Nanobody design against arsenate reductase

Target, arsenate reductase: MIVYGIPNCNTVKKAMTWLTDNGFKPEFHNFKKSGITAAKLHEWCAVFGWEKVLNKKGTTWRTLSPEQQAAVVDEESAVQLLLETTSAIKRPIVEVDDKAVLISFDEAQYQSVLK

Starting nanobody, numbered sequentially rather than by an antibody scheme: QVQLVESGGGLVQAGGSLRLSCAASGRTSSLKIMGWFRQAQGKEREFVATIPLDRGKTYYTNSVKGRFTISRDDATNTVYLQMNSLKPEDTAIYYCAATTWYFRDEYLGPDEMTYWGQGTQVTVSS

Modelled complex:
Amino acid sequence: MIVYGIPNCNTVKKAMTWLTDNGFKPEFHNFKKSGITAAKLHEWCAVFGWEKVLNKKGTTWRTLSPEQQAAVVDEESAVQLLLETTSAIKRPIVEVDDKAVLISFDEAQYQSVLK
Amino acid sequence: QVQLVESGGGLVQAGGSLRLSCAASGRTSSLKIMGWFRQAQGKEREFVATIPLDRGKTYYTNSVKGRFTISRDDATNTVYLQMNSLKPEDTAIYYCAATTWYFRDEYLGPDEMTYWGQGTQVTVSS
């Protein structure tokens, strides 16, 4: 089990705590430090849709110019932005056996999918 | 909660040695990795070394490889940093740190630590 995100994000901390409390042993991948590949972002976009993978509710998206925001119209333009600005990736993403199964944190959704 | 207490800092001449200790107390069973960070005056806190408490490898920042050795006493929940061949550039406040997460990355940053000690000053005179 691999969890992708940023360690000082409250949503990521909640997910990691829930996983540990429920007997899982997740390994963490820090986007801010280690980045992410285009191939991985395309995999996540295939599972969740690029509009879910792009975090439009965070300060990173809101600090982009209107022109930069308007340029993101499809998976390819979203992936290009996210490669350069990993803090705009919706987090956490949970992978089991190299397959993305969860995005963000919702306790009921985690219980339904993992239990 | 976990408490981390550093000791063993001080003043030493260049080429000398010091041994830092970090005692962990409280709910230590949740800890996965312990390590050392340092902060020189006017600089950001930087990674020095980490040691896993159950699985994994020790890691060192490049500037200390071959000179510093991190070790652990499993019986006492104490982590050590043996610092040999000290240089004036090693002058800093040294912090013990610990995390409750497993990480894929070799290098850990301050944001990945859950608990911090208060720090111990190491001063290396030329």
């Amino acid at each position: 089990m691999i969890v992708y995100g940023i360690p000082n994000c409250n949503t990521v901390k909640k997910a990691m705590t829930w996983l540990t409390d429920n007997g899982f042993k997740p390994e963490f991948h820090n986007f801010k430090k280690s980045g992410i590949t285009a191939a991985k972002l395309h995999e996540w976009c295939a599972v969740f849709g690029w509009e879910k993978v792009l975090n439009k509710k965070g300060t990173t998206w809101r600090t982009l110019s209107p022109e930069q925001q308007a340029a993101v119209v499809d998976e390819e333009s979203a992936v290009q932005l996210l490669l350069e600005t990993t803090s705009a990736i919706k987090r956490p993403i949970v992978e089991v056996d190299d397959k993305a199964v969860l995005i963000s944190f919702d306790e009921a959704q985690y219980q339904s999918v993992l239990k | 909660q976990v408490q981390l207490v550093e000791s063993g800092g001080g003043l030493v001449q260049a080429g000398g040695s010091l041994r830092l200790s970090c005692a962990a107390s409280g709910r230590t069973s949740s800890l996965k990795i312990m390590g050392w960070f340092r902060q020189a005056q006017g600089k950001e806190r930087e990674f020095v070394a980490t040691i896993p408490l159950d699985r994994g490898k020790t890691y060192y920042t490049n500037s200390v490889k071959g000179r510093f050795t991190i070790s652990r006493d499993d019986a006492t929940n104490t982590v050590y940093l043996q610092m040999n061949s000290l240089k004036p550039e090693d002058t800093a406040i040294y912090y013990c740190a610990a995390t409750t997460w497993y990480f894929r990355d070799e290098y850990l940053g301050p944001d990945e630590m859950t608990y911090w000690g208060q720090g111990t000053q190491v001063t290396v005179s030329s």

All structures here were computed, so every effect on binding is a prediction, not a measurement.

1. The first candidate combined Y102L and R104F in the nanobody's CDR3 loop. Tyr102 lay against target Glu27, Arg104 lay against target Ile2 and Glu27, and both hydrogen-bonded backbone to backbone with target Phe28. Predicted binding was greatly diminished, and no reliable pose emerged. Losing a positive charge beside Glu27 or an aromatic ring along this strand could have been responsible. The starting design remained the parent.

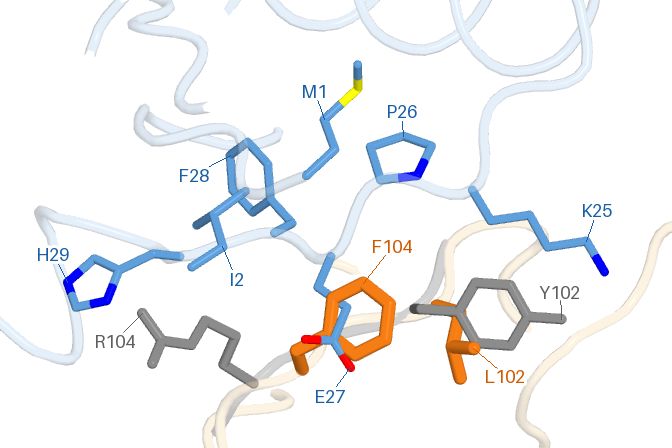
Y102L and R104F laid onto the parent's pose near target Ile2, Glu27 and Phe28, with old side chains gray, new ones orange and target residues blue. Here and below, any dashes link polar atoms that lie close in one sampled model; only those that persist from model to model count as bonds in the text.

2. D111H replaced a CDR3 aspartate that only grazed target Pro7, Asn8 and Lys32. The predicted result was a loss relative to the parent. His111 still brushed Pro7 and Asn8, but binder Asp105 lost its packing and salt bridge with target Lys33. A negative charge near these lysines may have helped even without close contact. The swap was dropped.

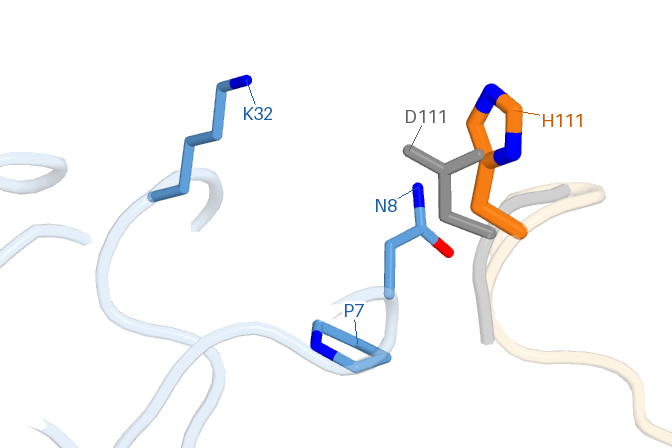
D111H with target Pro7, Asn8 and Lys32.

3. Y102L was paired with E112R. Tyr102 rested on target Glu27, while Glu112 packed against target Pro7, Asn30 and Lys33, with a hydrogen bond to Asn30 and a salt bridge to Lys33. Against the parent, the pair likely lost heavily on binding. The complex could not be modeled with confidence. Arginine would put a positive charge beside Lys33, though the leucine might also have contributed. Neither swap was kept.

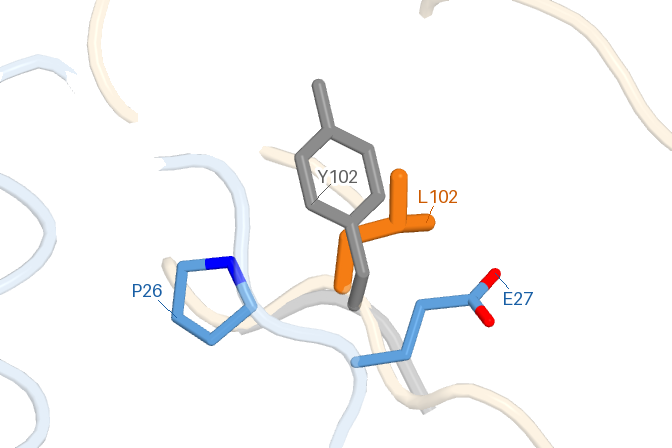
Y102L laid onto the parent's pose beside target Pro26 and Glu27.

4. D105G removed a side chain that leaned on target Lys33, formed a salt bridge with it and hydrogen-bonded to target Ser34. Predicted affinity went down. Gly105 made no lasting contact, and binder Glu112 came off target Pro7. A new backbone hydrogen bond from binder Arg104 to Lys33 apparently could not make up for the missing carboxylate. Asp105 stayed.

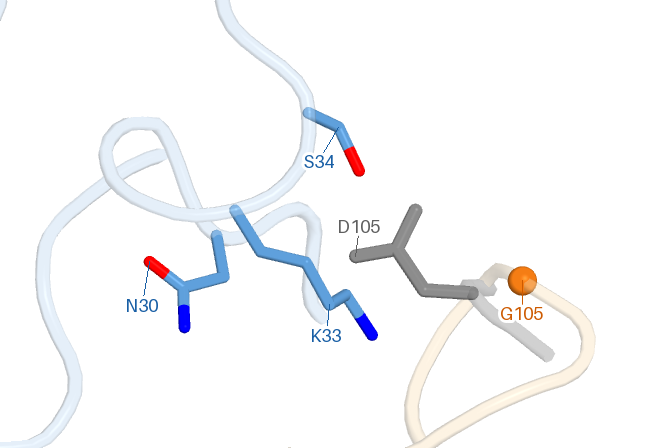
D105G with target Asn30, Lys33 and Ser34.

5. Next came L108I, at a CDR3 leucine that only skimmed target Lys33. Modeled binding was diminished by it. Ile108 touched Lys33 just as lightly, so the contacts did not explain the loss. Branching closer to the backbone may have suited the loop less well, and leucine was retained.

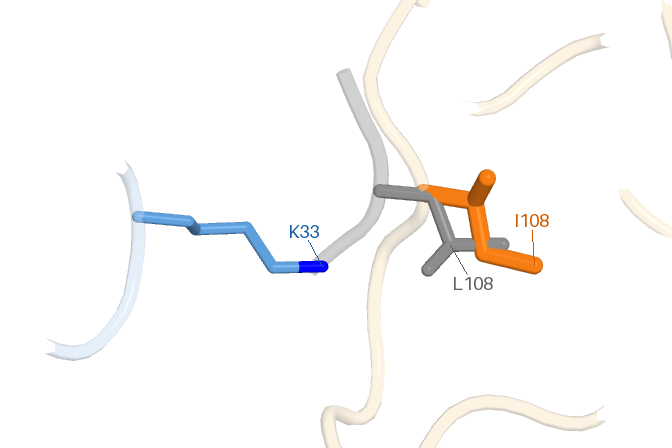
L108I with target Lys33.

6. W101L changed the tryptophan that lay across target Pro7, Val12, Lys13, Met16 and Phe28. The prediction was a large loss relative to the parent, with no dependable pose. This patch, where a helix meets a loop and a strand, offers mostly nonpolar surface, including the hydrocarbon stem of Lys13. Leucine is also hydrophobic but was probably too small to cover it as the indole did. Trp101 stayed.

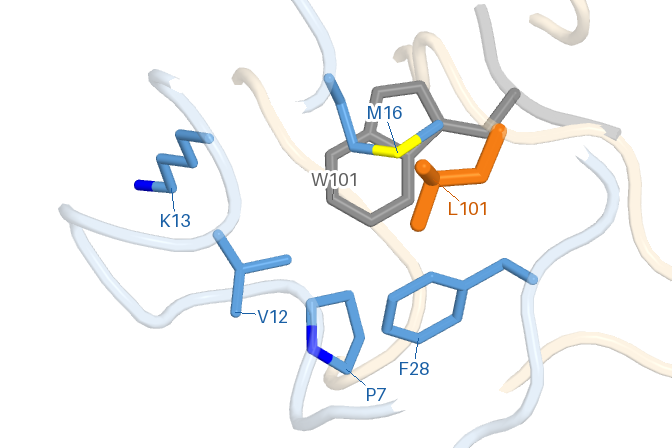
W101L with target Pro7, Val12, Lys13, Met16 and Phe28.

7. F103L replaced the CDR3 ring that rested against target Phe28. The candidate likely lost to the parent on binding by a wide margin. Its placement on the target was uncertain. The flat face of phenylalanine presumably fitted against Phe28 in a way that a branched aliphatic side chain could not. The swap was discarded.

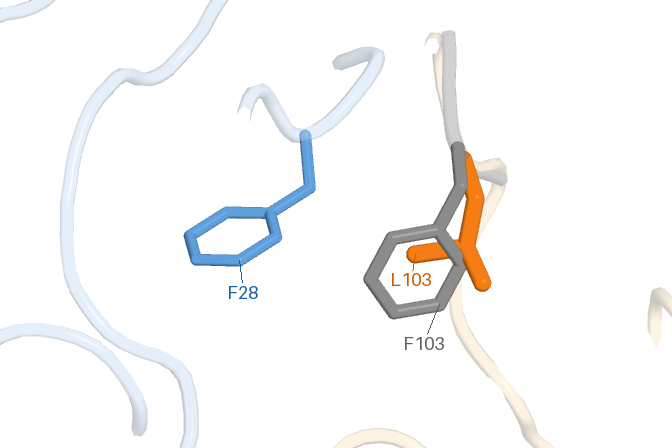
F103L with target Phe28.

8. E112D shortened the acid that reached target Pro7, Asn30 and Lys33. Predicted affinity fell. Asp112 kept the hydrogen bond to Asn30 and the salt bridge to Lys33 but lost the packing against all of those residues, and binder Asp105 lost its own salt bridge. Glutamate's extra methylene seemed to matter alongside its charge, and the parent stood.

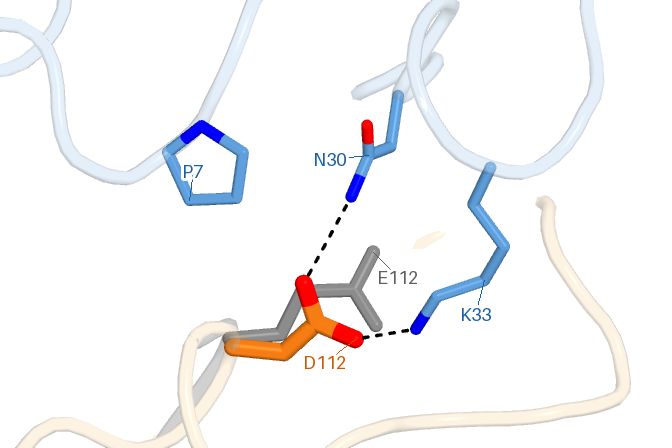
E112D with target Pro7, Asn30 and Lys33.

9. This candidate joined D105G with M113F. Asp105 engaged target Lys33 and Ser34, whereas Met113, also in CDR3, had no persistent target contact. Predicted binding was sharply diminished, and no trustworthy pose was found. The glycine alone had cost less, so Phe113 may have added strain within the nanobody, at least in this combination. Both swaps were dropped.

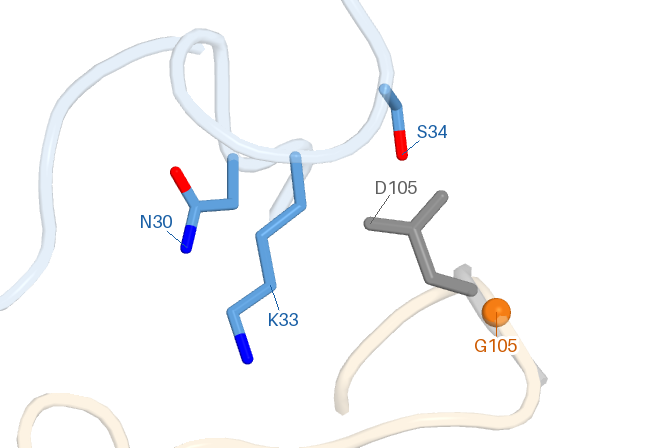
D105G with target Asn30, Lys33 and Ser34.

10. R104E reversed the charge of the residue that lay on target Ile2 and Glu27 and paired its backbone with target Phe28. The computed result was a severe loss relative to the parent. No convincing complex formed in the model. Glutamate probably repelled Glu27 and offered less side chain to lay over Ile2. Arg104 was kept.

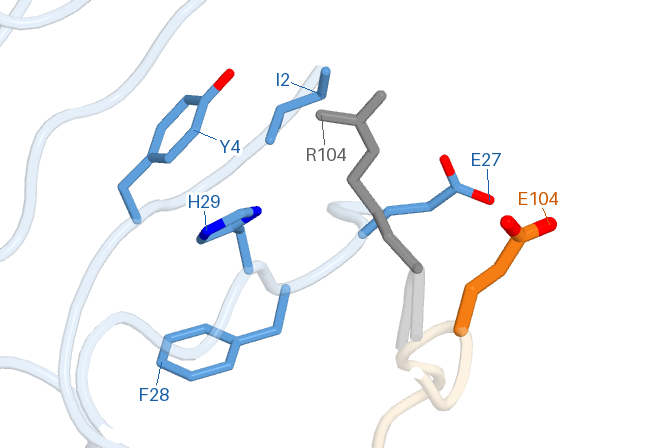
R104E laid onto the parent's pose near target Ile2, Tyr4, Glu27, Phe28 and His29.

11. F103V put a small branched residue in place of the ring packed against target Phe28. Against the parent, it likely lost a great deal of binding. Val103 made only glancing contact with target Phe28 and Lys33. As with leucine, hydrophobicity seemed insufficient without the ring's reach and shape. The parent was unchanged.

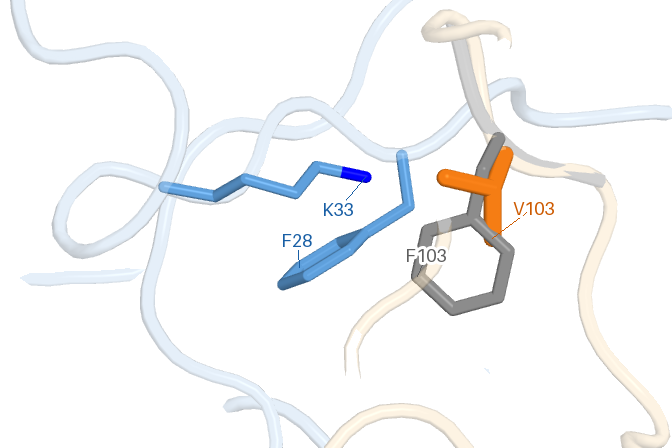
F103V with target Phe28 and Lys33.

12. Y107I altered a CDR3 residue whose contact was a backbone hydrogen bond to target Lys33. Predicted affinity went up. Ile107 kept that bond and added nothing new, leaving the gain unexplained by contacts. A beta-branched side chain may have favored the loop's bound shape. This candidate became the parent.

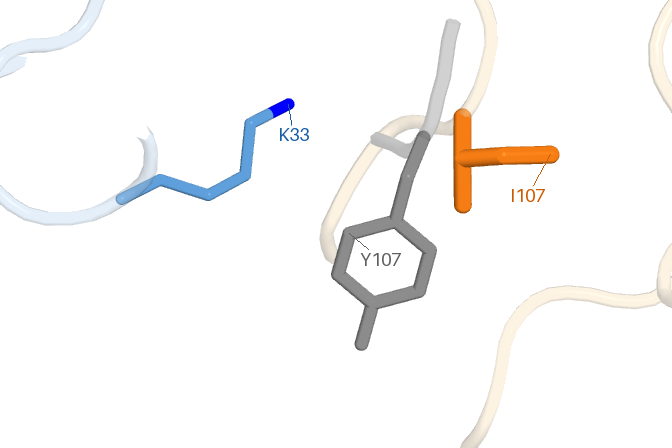
Y107I with target Lys33.

13. F103Y added a hydroxyl to the ring that met target Phe28. Modeled binding was strongly diminished. Tyr103 still lay against Phe28, but the nanobody shifted on the target and its Glu112 lost contact with target Pro7. Aromatic character was apparently not enough, perhaps because the site accommodated a polar tip poorly. The Y107I design remained the parent.

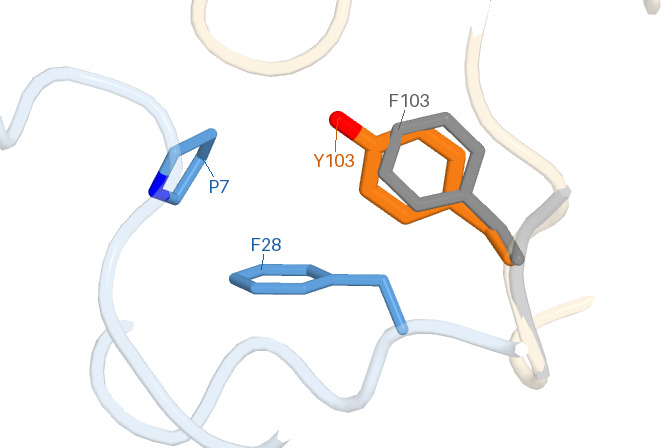
F103Y with target Pro7 and Phe28.

14. P52V in CDR2 was combined with G109L in CDR3. Pro52 had no regular contact with the target, and Gly109 just brushed target Lys33. The predicted result was a gain over the parent. Val52 stayed clear of the target, while Leu109 packed against Lys33, plausibly along its hydrocarbon stem. Binder Tyr102 also gained contact with target Lys25, and binder Arg104 gained packing and a hydrogen bond with target His29. Neither swap was tested alone, so the credit could not be divided. Both entered the new parent.

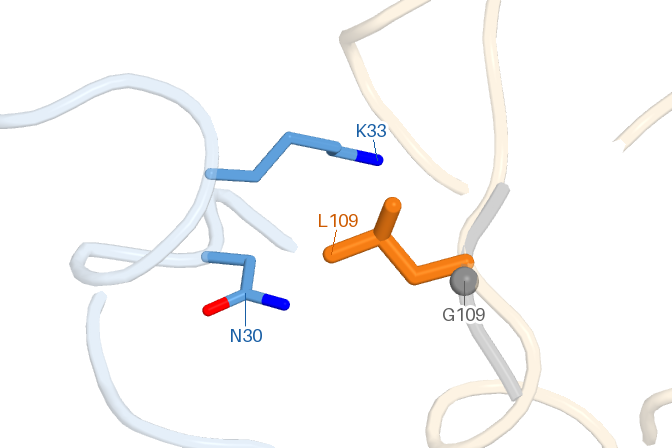
G109L with target Asn30 and Lys33.

15. F103S came together with D105E. Phe103 sat against target Phe28, and in this parent Asp105 packed on target Lys33 and hydrogen-bonded to target Ser34. The pair likely lost badly to the parent on binding, and the pose was unresolved. Removing the ring would fit the earlier results at position 103, but the effect of the longer acid remained unknown. Neither was carried forward.

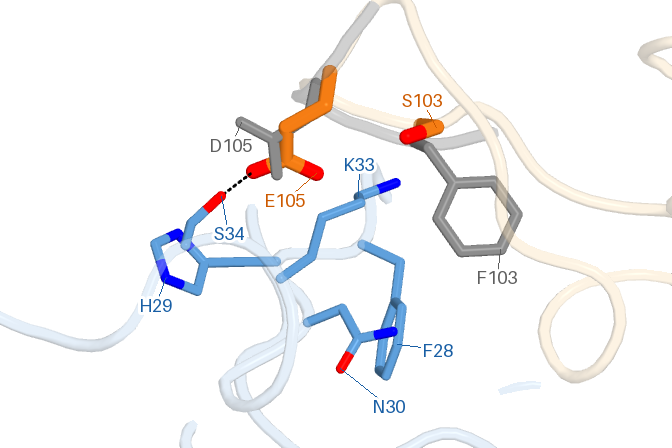
F103S and D105E with target Phe28, His29, Asn30, Lys33 and Ser34.

16. F103Y returned alongside T114D. Phe103 contacted target Phe28, while Thr114 in CDR3 had no stable target contact. Predicted affinity went down. Tyr103 held on to Phe28 and Asp114 remained off the target, but binder Arg104 lost its hydrogen bond to target His29. The drop was milder than for F103Y alone, but the parent had also changed, so this did not show that Asp114 helped. Both swaps were set aside.

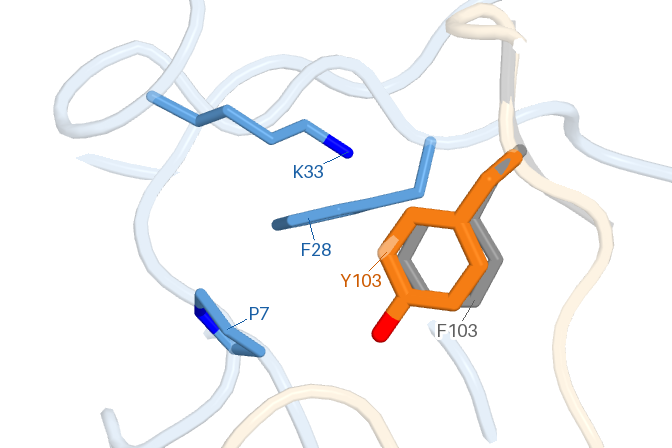
F103Y with target Pro7, Phe28 and Lys33.

17. E112R was examined alone. Glu112 packed against target Pro7 and Asn30, hydrogen-bonded to Asn30 and formed a salt bridge with target Lys33. Predicted binding was greatly diminished, with no credible pose. The swap was thus damaging without Y102L, probably because a bulkier, positive side chain turned attraction to Lys33 into repulsion. Glu112 stayed.

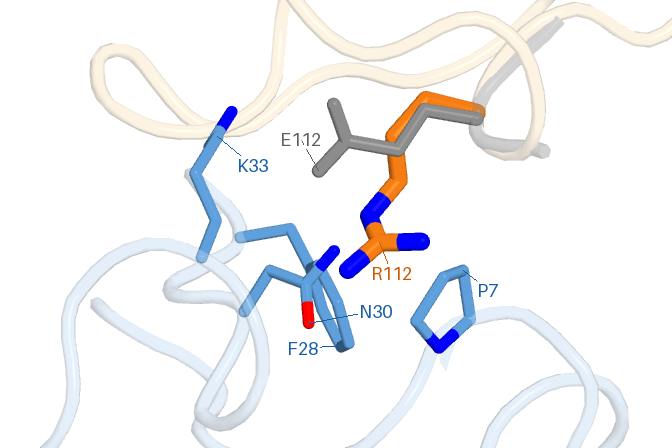
E112R laid onto the parent's pose near target Pro7, Phe28, Asn30 and Lys33.

18. E106P changed a CDR3 glutamate that made no sustained contact with the target. The predicted result was a gain over the parent. Pro106 did not engage the target either, but neighboring Asp105 gained a backbone hydrogen bond to target Lys33 and gave up its bond to target Ser34. Proline restricts the backbone and may have held this stretch in a shape suited to Lys33. The swap was kept.

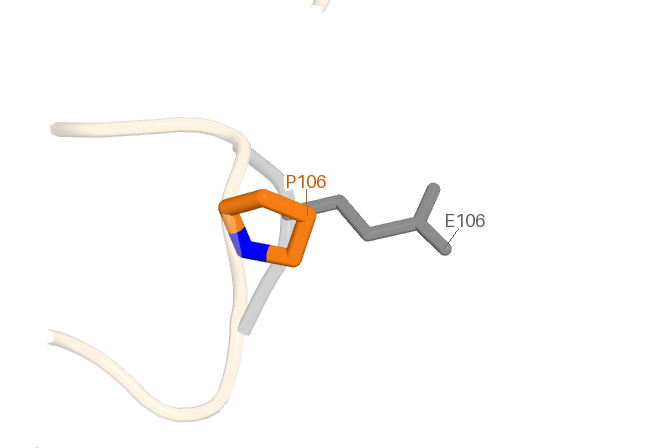
E106P, with no target residue close enough to be drawn.

The best design carried P52V, E106P, Y107I and G109L. It had a confidently modeled interface and was predicted to bind far better than the starting nanobody.

Final sequence: QVQLVESGGGLVQAGGSLRLSCAASGRTSSLKIMGWFRQAQGKEREFVATIVLDRGKTYYTNSVKGRFTISRDDATNTVYLQMNSLKPEDTAIYYCAATTWYFRDPILLPDEMTYWGQGTQVTVSS

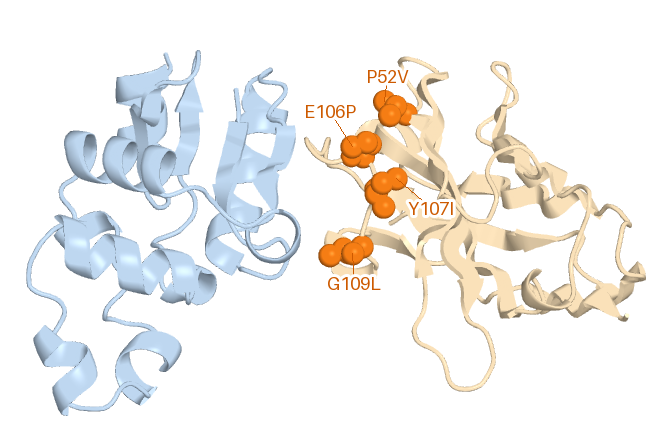
The whole final complex, with the target pale blue, the binder pale orange and side chains that differ from the start as orange spheres.

For this target, the predictions favored a CDR3 running along the strand at target Phe28, held by backbone hydrogen bonds from binder positions 102 and 104. Binder position 101 needed a broad aromatic, tryptophan, over target Pro7, Val12, Lys13, Met16 and Phe28. Position 103 did best with phenylalanine against Phe28. Position 104 suited a long, positive arginine, which in the final model lay on target Ile2, Glu27 and His29 and hydrogen-bonded to target Tyr4. Tyr102 covered target Glu27, although its importance was never isolated.

Around target Lys33, the predictions favored acids and nonpolar packing. Binder Glu112 supplied both charge and reach, Asp105 and Ile107 supplied backbone hydrogen bonds, and Leu109, gained together with Val52, packed against the lysine. Proline at 106 and isoleucine at 107 probably helped through loop shape, while Leu108 and Asp111 were worth keeping despite their faint contacts.

The predictions argued against shrinking Trp101, shrinking or hydroxylating Phe103, reversing the charge at 104 or 112, shortening Glu112 and removing the side chain of Asp105. Binder Arg55 in CDR2 remained close to the like charge of target Lys25, a possible weakness that no candidate tested.